# Substitutions in an antibody against an HPt domain

The target was an HPt (histidine phosphotransfer) domain-containing protein from a Rhodospirillaceae bacterium. Its binding site was a mostly helical surface with a few loop residues.

Target sequence: MASEPGPAIDLDHLGIYTQGNRDLELELLTMFLPNAQGYVDAMAEQAEVVHDSEAWWMSAHSLKGVSLGVGAGQLAELAEAAELLRDGAAHRRQEQIAALRSALERVRRFVAELG

Starting antibody Fv: VH: QVQLQESGPGLVKPSETLSLTCTVSGGSISSEDWSWIRQPPGKGLEWIGYIMPDGVTFYNPSLKSRVTISVDTSKKQFSLKLSSVTAADTAVYYCARIEWFRLSAAPDIWGQGTMVTVSS VL: QSALTQPASVSGSPGQSITISCTGTSSDVGRYSSVSWYQQHPGKAPKFMIYDDSKRPSGVSNRFSGSKSGNTASLTISGLQAEDEADYYCSSFGYSPYAAFGGGTKLTVL

This is the structural model for those sequences.
Amino acid sequence: MASEPGPAIDLDHLGIYTQGNRDLELELLTMFLPNAQGYVDAMAEQAEVVHDSEAWWMSAHSLKGVSLGVGAGQLAELAEAAELLRDGAAHRRQEQIAALRSALERVRRFVAELG
Amino acid sequence: QVQLQESGPGLVKPSETLSLTCTVSGGSISSEDWSWIRQPPGKGLEWIGYIMPDGVTFYNPSLKSRVTISVDTSKKQFSLKLSSVTAADTAVYYCARIEWFRLSAAPDIWGQGTMVTVSS
Amino acid sequence: QSALTQPASVSGSPGQSITISCTGTSSDVGRYSSVSWYQQHPGKAPKFMIYDDSKRPSGVSNRFSGSKSGNTASLTISGLQAEDEADYYCSSFGYSPYAAFGGGTKLTVL
Repeated sequence: MASEPGPAIDLDHLGIYTQGNRDLELELLTMFLPNAQGYVDAMAEQAEVVHDSEAWWMSAHSLKGVSLGVGAGQLAELAEAAELLRDGAAHRRQEQIAALRSALERVRRFVAELG
Repeated sequence: QVQLQESGPGLVKPSETLSLTCTVSGGSISSEDWSWIRQPPGKGLEWIGYIMPDGVTFYNPSLKSRVTISVDTSKKQFSLKLSSVTAADTAVYYCARIEWFRLSAAPDIWGQGTMVTVSS
Repeated sequence: QSALTQPASVSGSPGQSITISCTGTSSDVGRYSSVSWYQQHPGKAPKFMIYDDSKRPSGVSNRFSGSKSGNTASLTISGLQAEDEADYYCSSFGYSPYAAFGGGTKLTVL
């Protein structure tokens, strides 16, 4: 069964870097969102081309890293799952993209409400 | 089989840029995550940053404004540049490979370390 | 700079077991982070001893074990030997760009 979603952003995790400074948190999250969107969009294009498995993995790997960096735990988990689909069936990759887009929208809404 | 060796000047003048290179042998450089870590004499380990295969970098916030990590795939090397150094940057500098374990990571293979002294 | 708290020193006698603690916030040691441990003898690079909280790399003695409970990770060394005298560091890499090392613990074997 899909994991129970935690908060879109774990502010306790992000707070290690920001020391609780809300303006810095918003700055980091605002930089994160277009980068994360770019990785998901690249993966969506790659999901239609089976032999681009290295590009798929690289995008998923980077999304995992940047998501962990801001405390986006659900995105990080879904990106790690996407890494495992490197050689997976196209329909599995398409399902994963849908999950990633949904999780990214949760983050976008969280950031809008934070500011 | 993967081995790492740091190289670069052991003495750097204050206000200049510390520049180190890590040479990677026994593996592919372009498919791994690479890191720099330092240790001031008699003190603990301090993480500097790392670089992912697509060039994305992550830096220690206390150093971020002064740090650049980059990769030269043709030379099988990655590098550290630390600008505007002071005596506080005197340390042994290590390069390391970052290995991932699902959602966490750790430096698992380390170079031998190179001492860099910042002094007039 | 260290977000992870370790005791400055611990000591034990040969043959005993000792435990070194590493305490952080839930974000440093909790759900999304795992702890690794390093052994460092004077003048040498750190040696990778424990990863993923409790796993040992190939070649590391089973006298070294790791565990985590709540916000505290622990390294336990059983059957203490003179060669175990070294500095020990915990590390958390859970928030990838914000990796941290503990301040280090000096183990003395008496």

Numbering is sequential along each chain; antibody residues are marked heavy or light, and all others are the target's. Every structure and outcome here was computed, with no affinity measurement behind it.

## Light serine 96 to leucine, light proline 97 to asparagine

With these substitutions, predicted binding improved. Light Leu96 rested against Tyr17, where serine had only grazed the target, and light Asn97 traded proline's Gly69 contact for a hydrogen bond to the Gly65 backbone. Light Tyr98 left Tyr17, while light Arg31 gained a salt bridge to Asp10. Either substitution may have helped, and both entered the current lead.

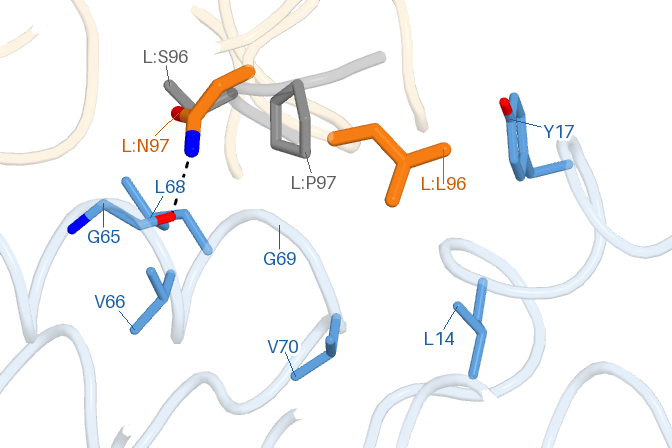
Light serine 96 to leucine and proline 97 to asparagine near Tyr17 and Gly65, with old side chains gray, new ones orange and target residues blue. Here and below, any dashes link polar atoms that lie close in one sampled model; the text goes by what most predictions agree on, which may be fewer bonds.

## Heavy serine 31 to arginine, light aspartate 28 to glycine

Put simply, this pair was predicted to stick about as before, so the lead stayed. Heavy Arg31 replaced a hydrogen bond to Glu54 with a salt bridge but approached the like-charged Arg86, possibly cancelling the gain. Light position 28 made no lasting contact.

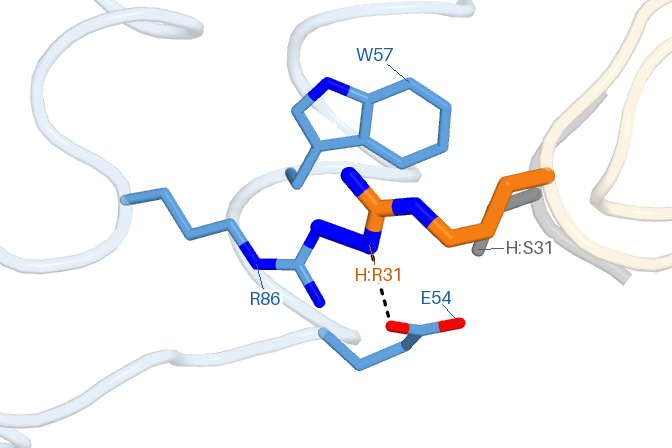
Heavy serine 31 to arginine beside Glu54, Trp57 and Arg86.

## Heavy aspartate 33 to leucine, light tyrosine 95 to glutamine

This mutant looked like a large step backward in the predictions. Leucine could not reproduce heavy Asp33's hydrogen bond to His61, and glutamine lacked the ring that light Tyr95 laid against His13 and Leu14. No reliable pose emerged to show which mattered.

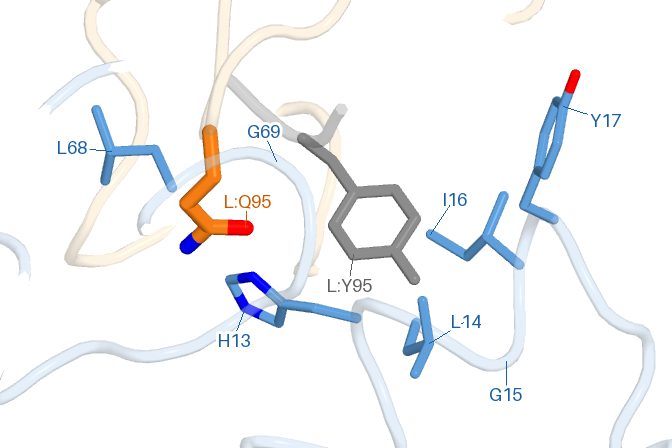
Light tyrosine 95 to glutamine, overlaid on the earlier pose near His13 and Leu14.

## Heavy tryptophan 100 to serine, light tyrosine 95 to methionine

The computed verdict on binding was much worse. Heavy Trp100 had covered His61, Lys64 and Leu68, a span probably too wide for serine, and light Met95 only brushed His13. Heavy Arg102 also lost its salt bridge to Glu80.

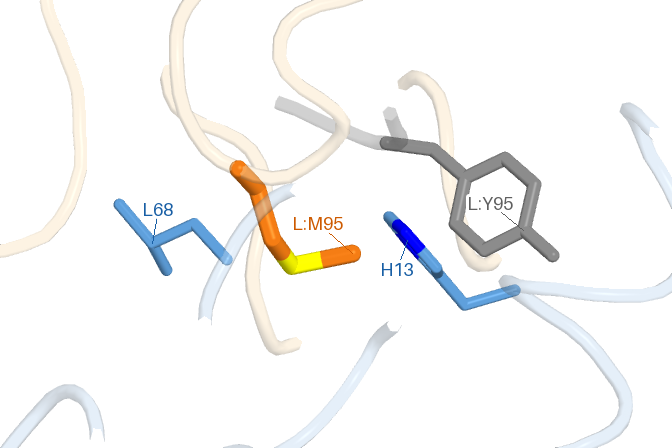
Light tyrosine 95 to methionine near His13 and Leu68, with the old binder overlaid on the new pose.

## Heavy proline 53 to alanine, heavy valine 56 to histidine

After this round's changes, the complex was expected to form far less readily. Heavy Pro53 had nestled against Trp57, Met58 and His61, whereas the smaller alanine scarcely reached Met58. Heavy position 56 stayed peripheral. The antibody shifted, breaking light Asn97's hydrogen bond.

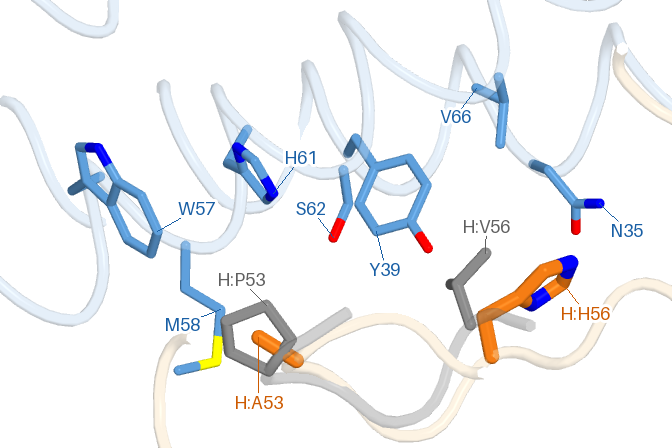
Heavy proline 53 to alanine and valine 56 to histidine near Tyr39, Trp57, Met58 and His61.

## Heavy aspartate 54 to asparagine, light tyrosine 95 to tryptophan

With this pair, modelled binding weakened. Heavy Asn54 kept the hydrogen bond to Ser62 but lost the one to Tyr39, perhaps because an amide is a weaker acceptor than a carboxylate. Light Trp95 exchanged His13 and Leu14 for Asp10, Gly71 and Gly73.

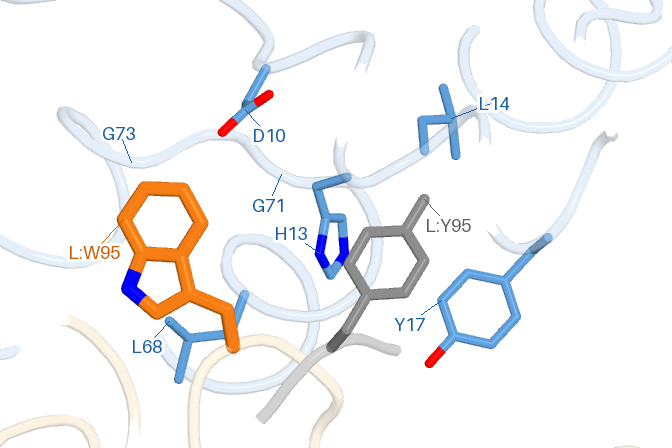
Light tyrosine 95 to tryptophan among Asp10, His13, Gly71 and Gly73.

## Heavy tryptophan 100 to valine, heavy arginine 102 to glutamine

In short, this variant was predicted to stick far less tightly, and it could not be placed reliably. It gave up both the broad ring over His61, Lys64 and Leu68 and the charge that paired with Glu80.

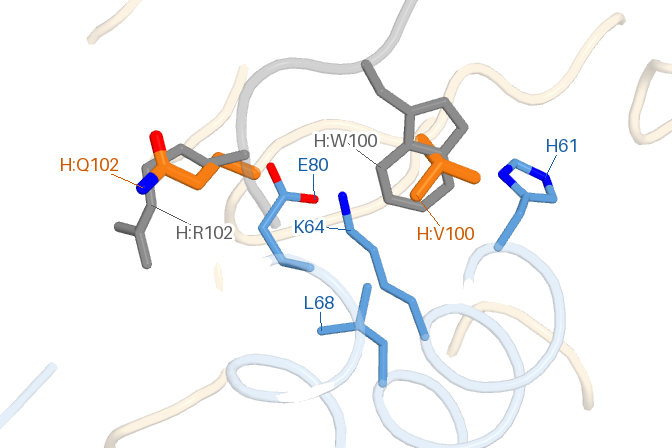
Heavy tryptophan 100 to valine and arginine 102 to glutamine, with His61, Lys64, Leu68 and Glu80.

## Heavy arginine 102 to glutamine, light leucine 96 to isoleucine

Honestly, the prediction looked like a wash, and the lead was unchanged. Heavy Gln102 kept a backbone hydrogen bond to Lys64 but lost the Glu80 salt bridge, and light Ile96 let go of Tyr17. That tolerance pointed to tryptophan as the previous round's costlier loss.

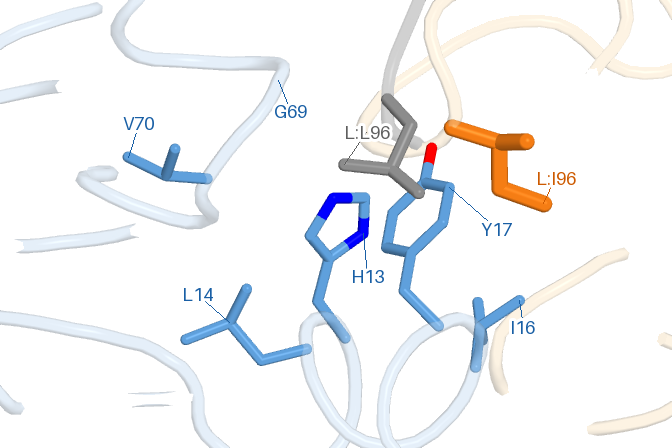
Light leucine 96 to isoleucine near Tyr17 and Gly69.

## Light asparagine 97 to proline, light tyrosine 98 to proline

The verdict on predicted binding was steady, and neither substitution was kept. Light Pro97 lost the Gly65 hydrogen bond but met Tyr17, while light Tyr95 reached Leu68, plausibly an even trade. Light position 98 had no persistent contact either way.

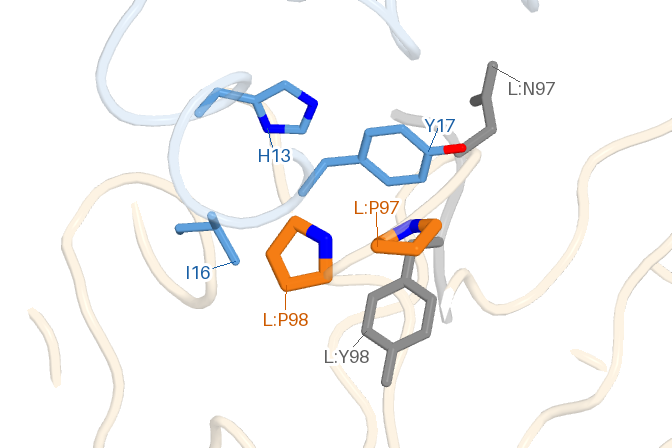
Light asparagine 97 and tyrosine 98 to prolines near His13, Ile16 and Tyr17, with the old binder overlaid on the new pose.

## Heavy proline 53 to lysine, light serine 27 to aspartate

So altered, the antibody was expected to form its complex far less readily. Its pose was uncertain, but a long, charged lysine probably suited proline's snug site at Trp57, Met58 and His61 poorly. Light Asp27 also introduced charge where serine had touched His13 and Ile16.

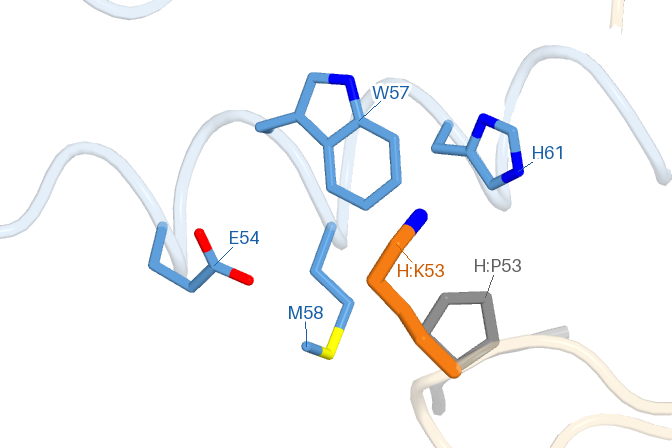
Heavy proline 53 to lysine, overlaid on the earlier pose beside Trp57, Met58 and His61.

## Light serine 27 to asparagine, light tyrosine 95 to tryptophan

With these changes, computed binding held steady, and the lead stood. Light Asn27 retained only Ile16, while light Trp95 lay against His13, Gly71 and Gly73. Tryptophan's acceptability here suggested, without proving, that heavy aspartate 54 to asparagine had caused the earlier decline.

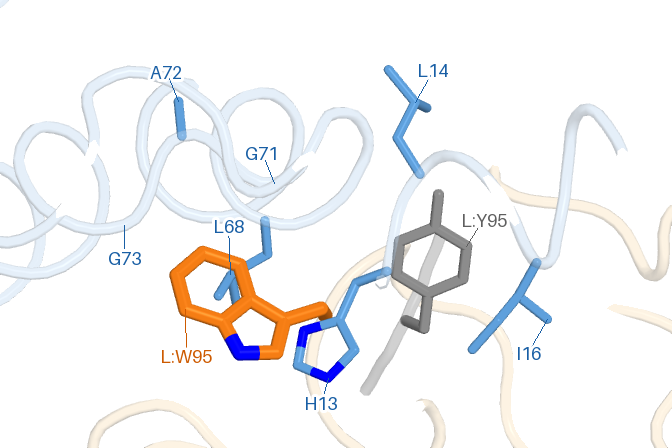
Light tyrosine 95 to tryptophan near His13, Gly71 and Gly73.

## Light aspartate 28 to glycine, light alanine 99 to isoleucine

Put simply, this variant was predicted to stick more tightly, and it became the current lead. Neither position engaged the target steadily before or after, and light Arg31 lost its Asp10 salt bridge, so the contacts did not explain the gain.

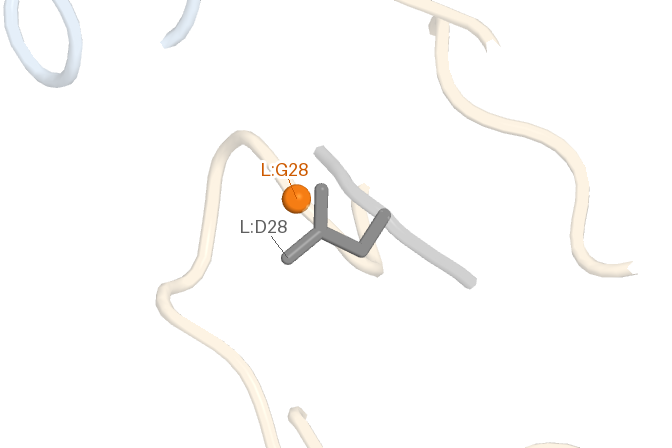
Light aspartate 28 to glycine, with no target residue near enough to draw.

## Heavy proline 53 to lysine, light serine 26 to lysine

This mutant looked like a major predicted setback and yielded no trustworthy pose. Light Ser26 had no stable contact to lose, so suspicion again fell on replacing heavy Pro53's compact ring.

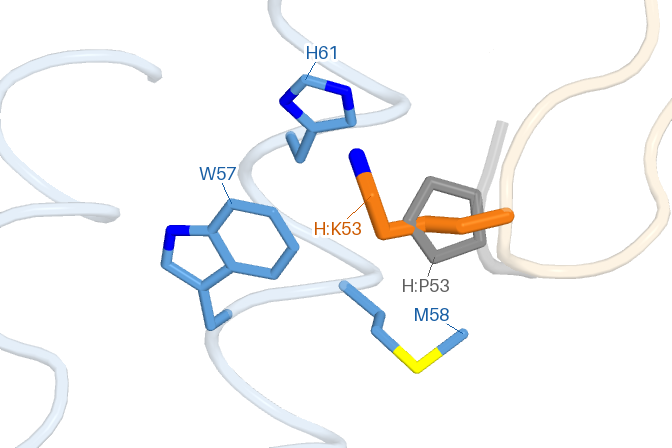
Heavy proline 53 to lysine with Trp57, Met58 and His61.

## Heavy alanine 105 to proline, light phenylalanine 93 to tyrosine

The computed verdict was improved binding, and both substitutions joined the current lead. Light Tyr93 settled onto Leu68, which phenylalanine had only skimmed, and light Val29 gained Leu68 and Gly71, although heavy Arg102 lost its backbone hydrogen bond. Heavy Pro105, like alanine, made no steady contact but may have stiffened its loop.

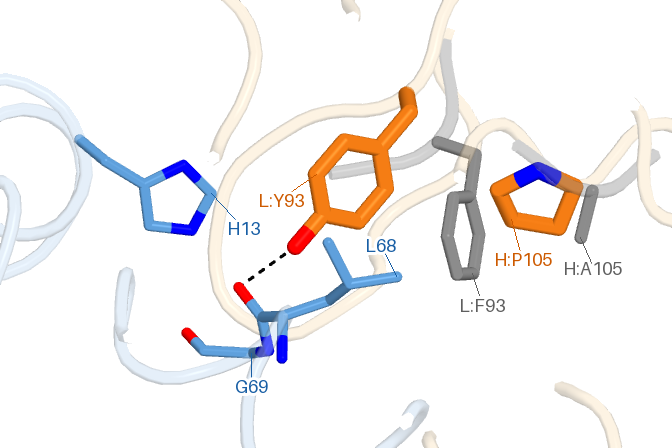
Light phenylalanine 93 to tyrosine and heavy alanine 105 to proline, with His13, Leu68 and Gly69.

## Heavy arginine 102 to leucine, light leucine 96 to isoleucine

After these substitutions, the complex was expected to form less readily. Light Ile96 preserved leucine's contacts, while heavy Leu102 touched Glu80 without a salt bridge. Heavy Leu103 and light Val29 also lost some packing. Since glutamine had been tolerated in an earlier lead, a greasy group beside Glu80 seemed a likelier problem than lost charge alone.

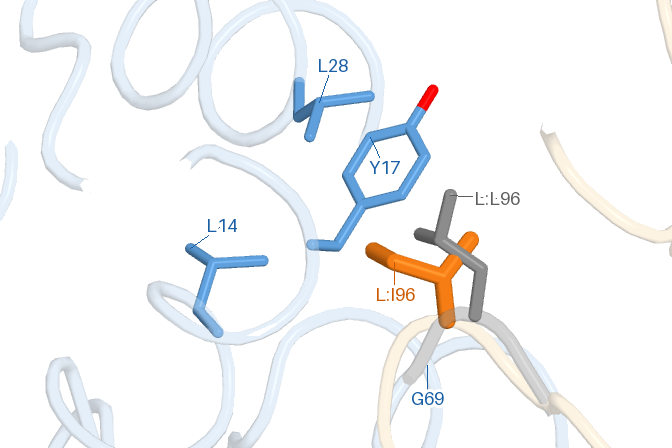
Light leucine 96 to isoleucine beside Tyr17 and Gly69.

## Heavy phenylalanine 58 to isoleucine, light tyrosine 32 to isoleucine

With this pair, predicted binding weakened sharply. Heavy Phe58 had lain across Gly65 and Val66, but isoleucine hardly reached Val66, and light Ile32 lost tyrosine's contact with Glu77. The pose shifted, suggesting that one or both rings had helped seat the antibody.

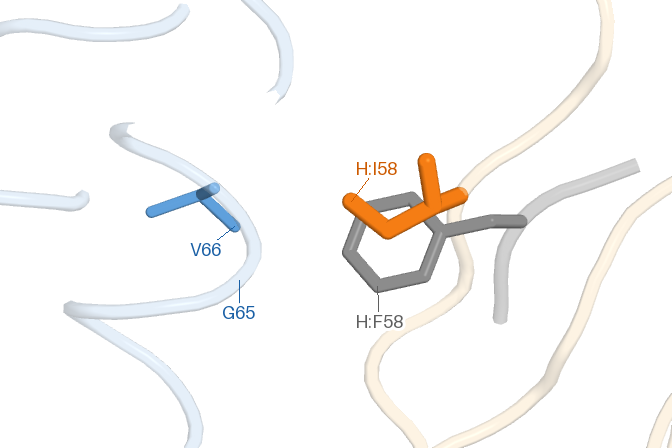
Heavy phenylalanine 58 to isoleucine beside Gly65 and Val66.

## The final design and what the target favored

The best design, predicted to bind far better than the start, combined heavy Pro105 with light Gly28, Tyr93, Leu96, Asn97 and Ile99.

Final sequence: VH: QVQLQESGPGLVKPSETLSLTCTVSGGSISSEDWSWIRQPPGKGLEWIGYIMPDGVTFYNPSLKSRVTISVDTSKKQFSLKLSSVTAADTAVYYCARIEWFRLSPAPDIWGQGTMVTVSS VL: QSALTQPASVSGSPGQSITISCTGTSSGVGRYSSVSWYQQHPGKAPKFMIYDDSKRPSGVSNRFSGSKSGNTASLTISGLQAEDEADYYCSSYGYLNYIAFGGGTKLTVL

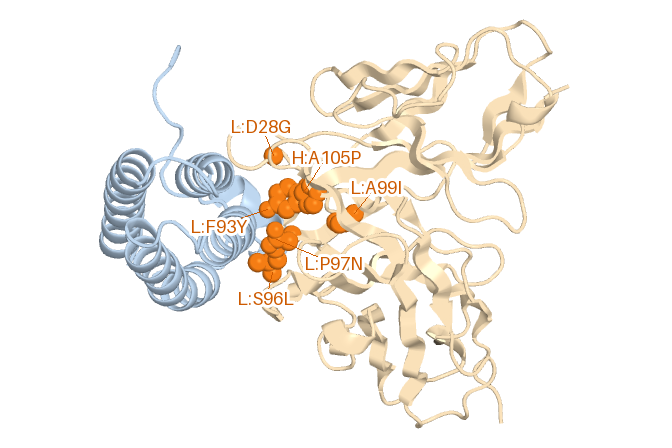
The final complex, with the target pale blue, the antibody pale orange and changed side chains as orange spheres.

The predictions favored preserving the heavy-chain core: broad Trp100 across the target's His61, Lys64 and Leu68, compact heavy Pro53 against Trp57, and aromatic heavy Phe58 over Gly65 and Val66. Hydrogen-bonding carboxylates suited heavy position 33, facing His61, and heavy position 54, facing Tyr39 and Ser62. Heavy position 102 appeared to prefer a polar side chain beside Glu80.

On the light chain, they favored hydrophobic or aromatic packing, with light Leu96 on Tyr17, light Tyr93 on Leu68, and rings at light positions 32 and 95. The Asp10 salt bridge and Gly65 hydrogen bond seemed dispensable.

Because substitutions came in pairs, these assignments remained inferences. Overall, the predictions argued against shrinking the interface aromatics, neutralizing the two heavy-chain aspartates, or placing alanine or lysine at heavy position 53.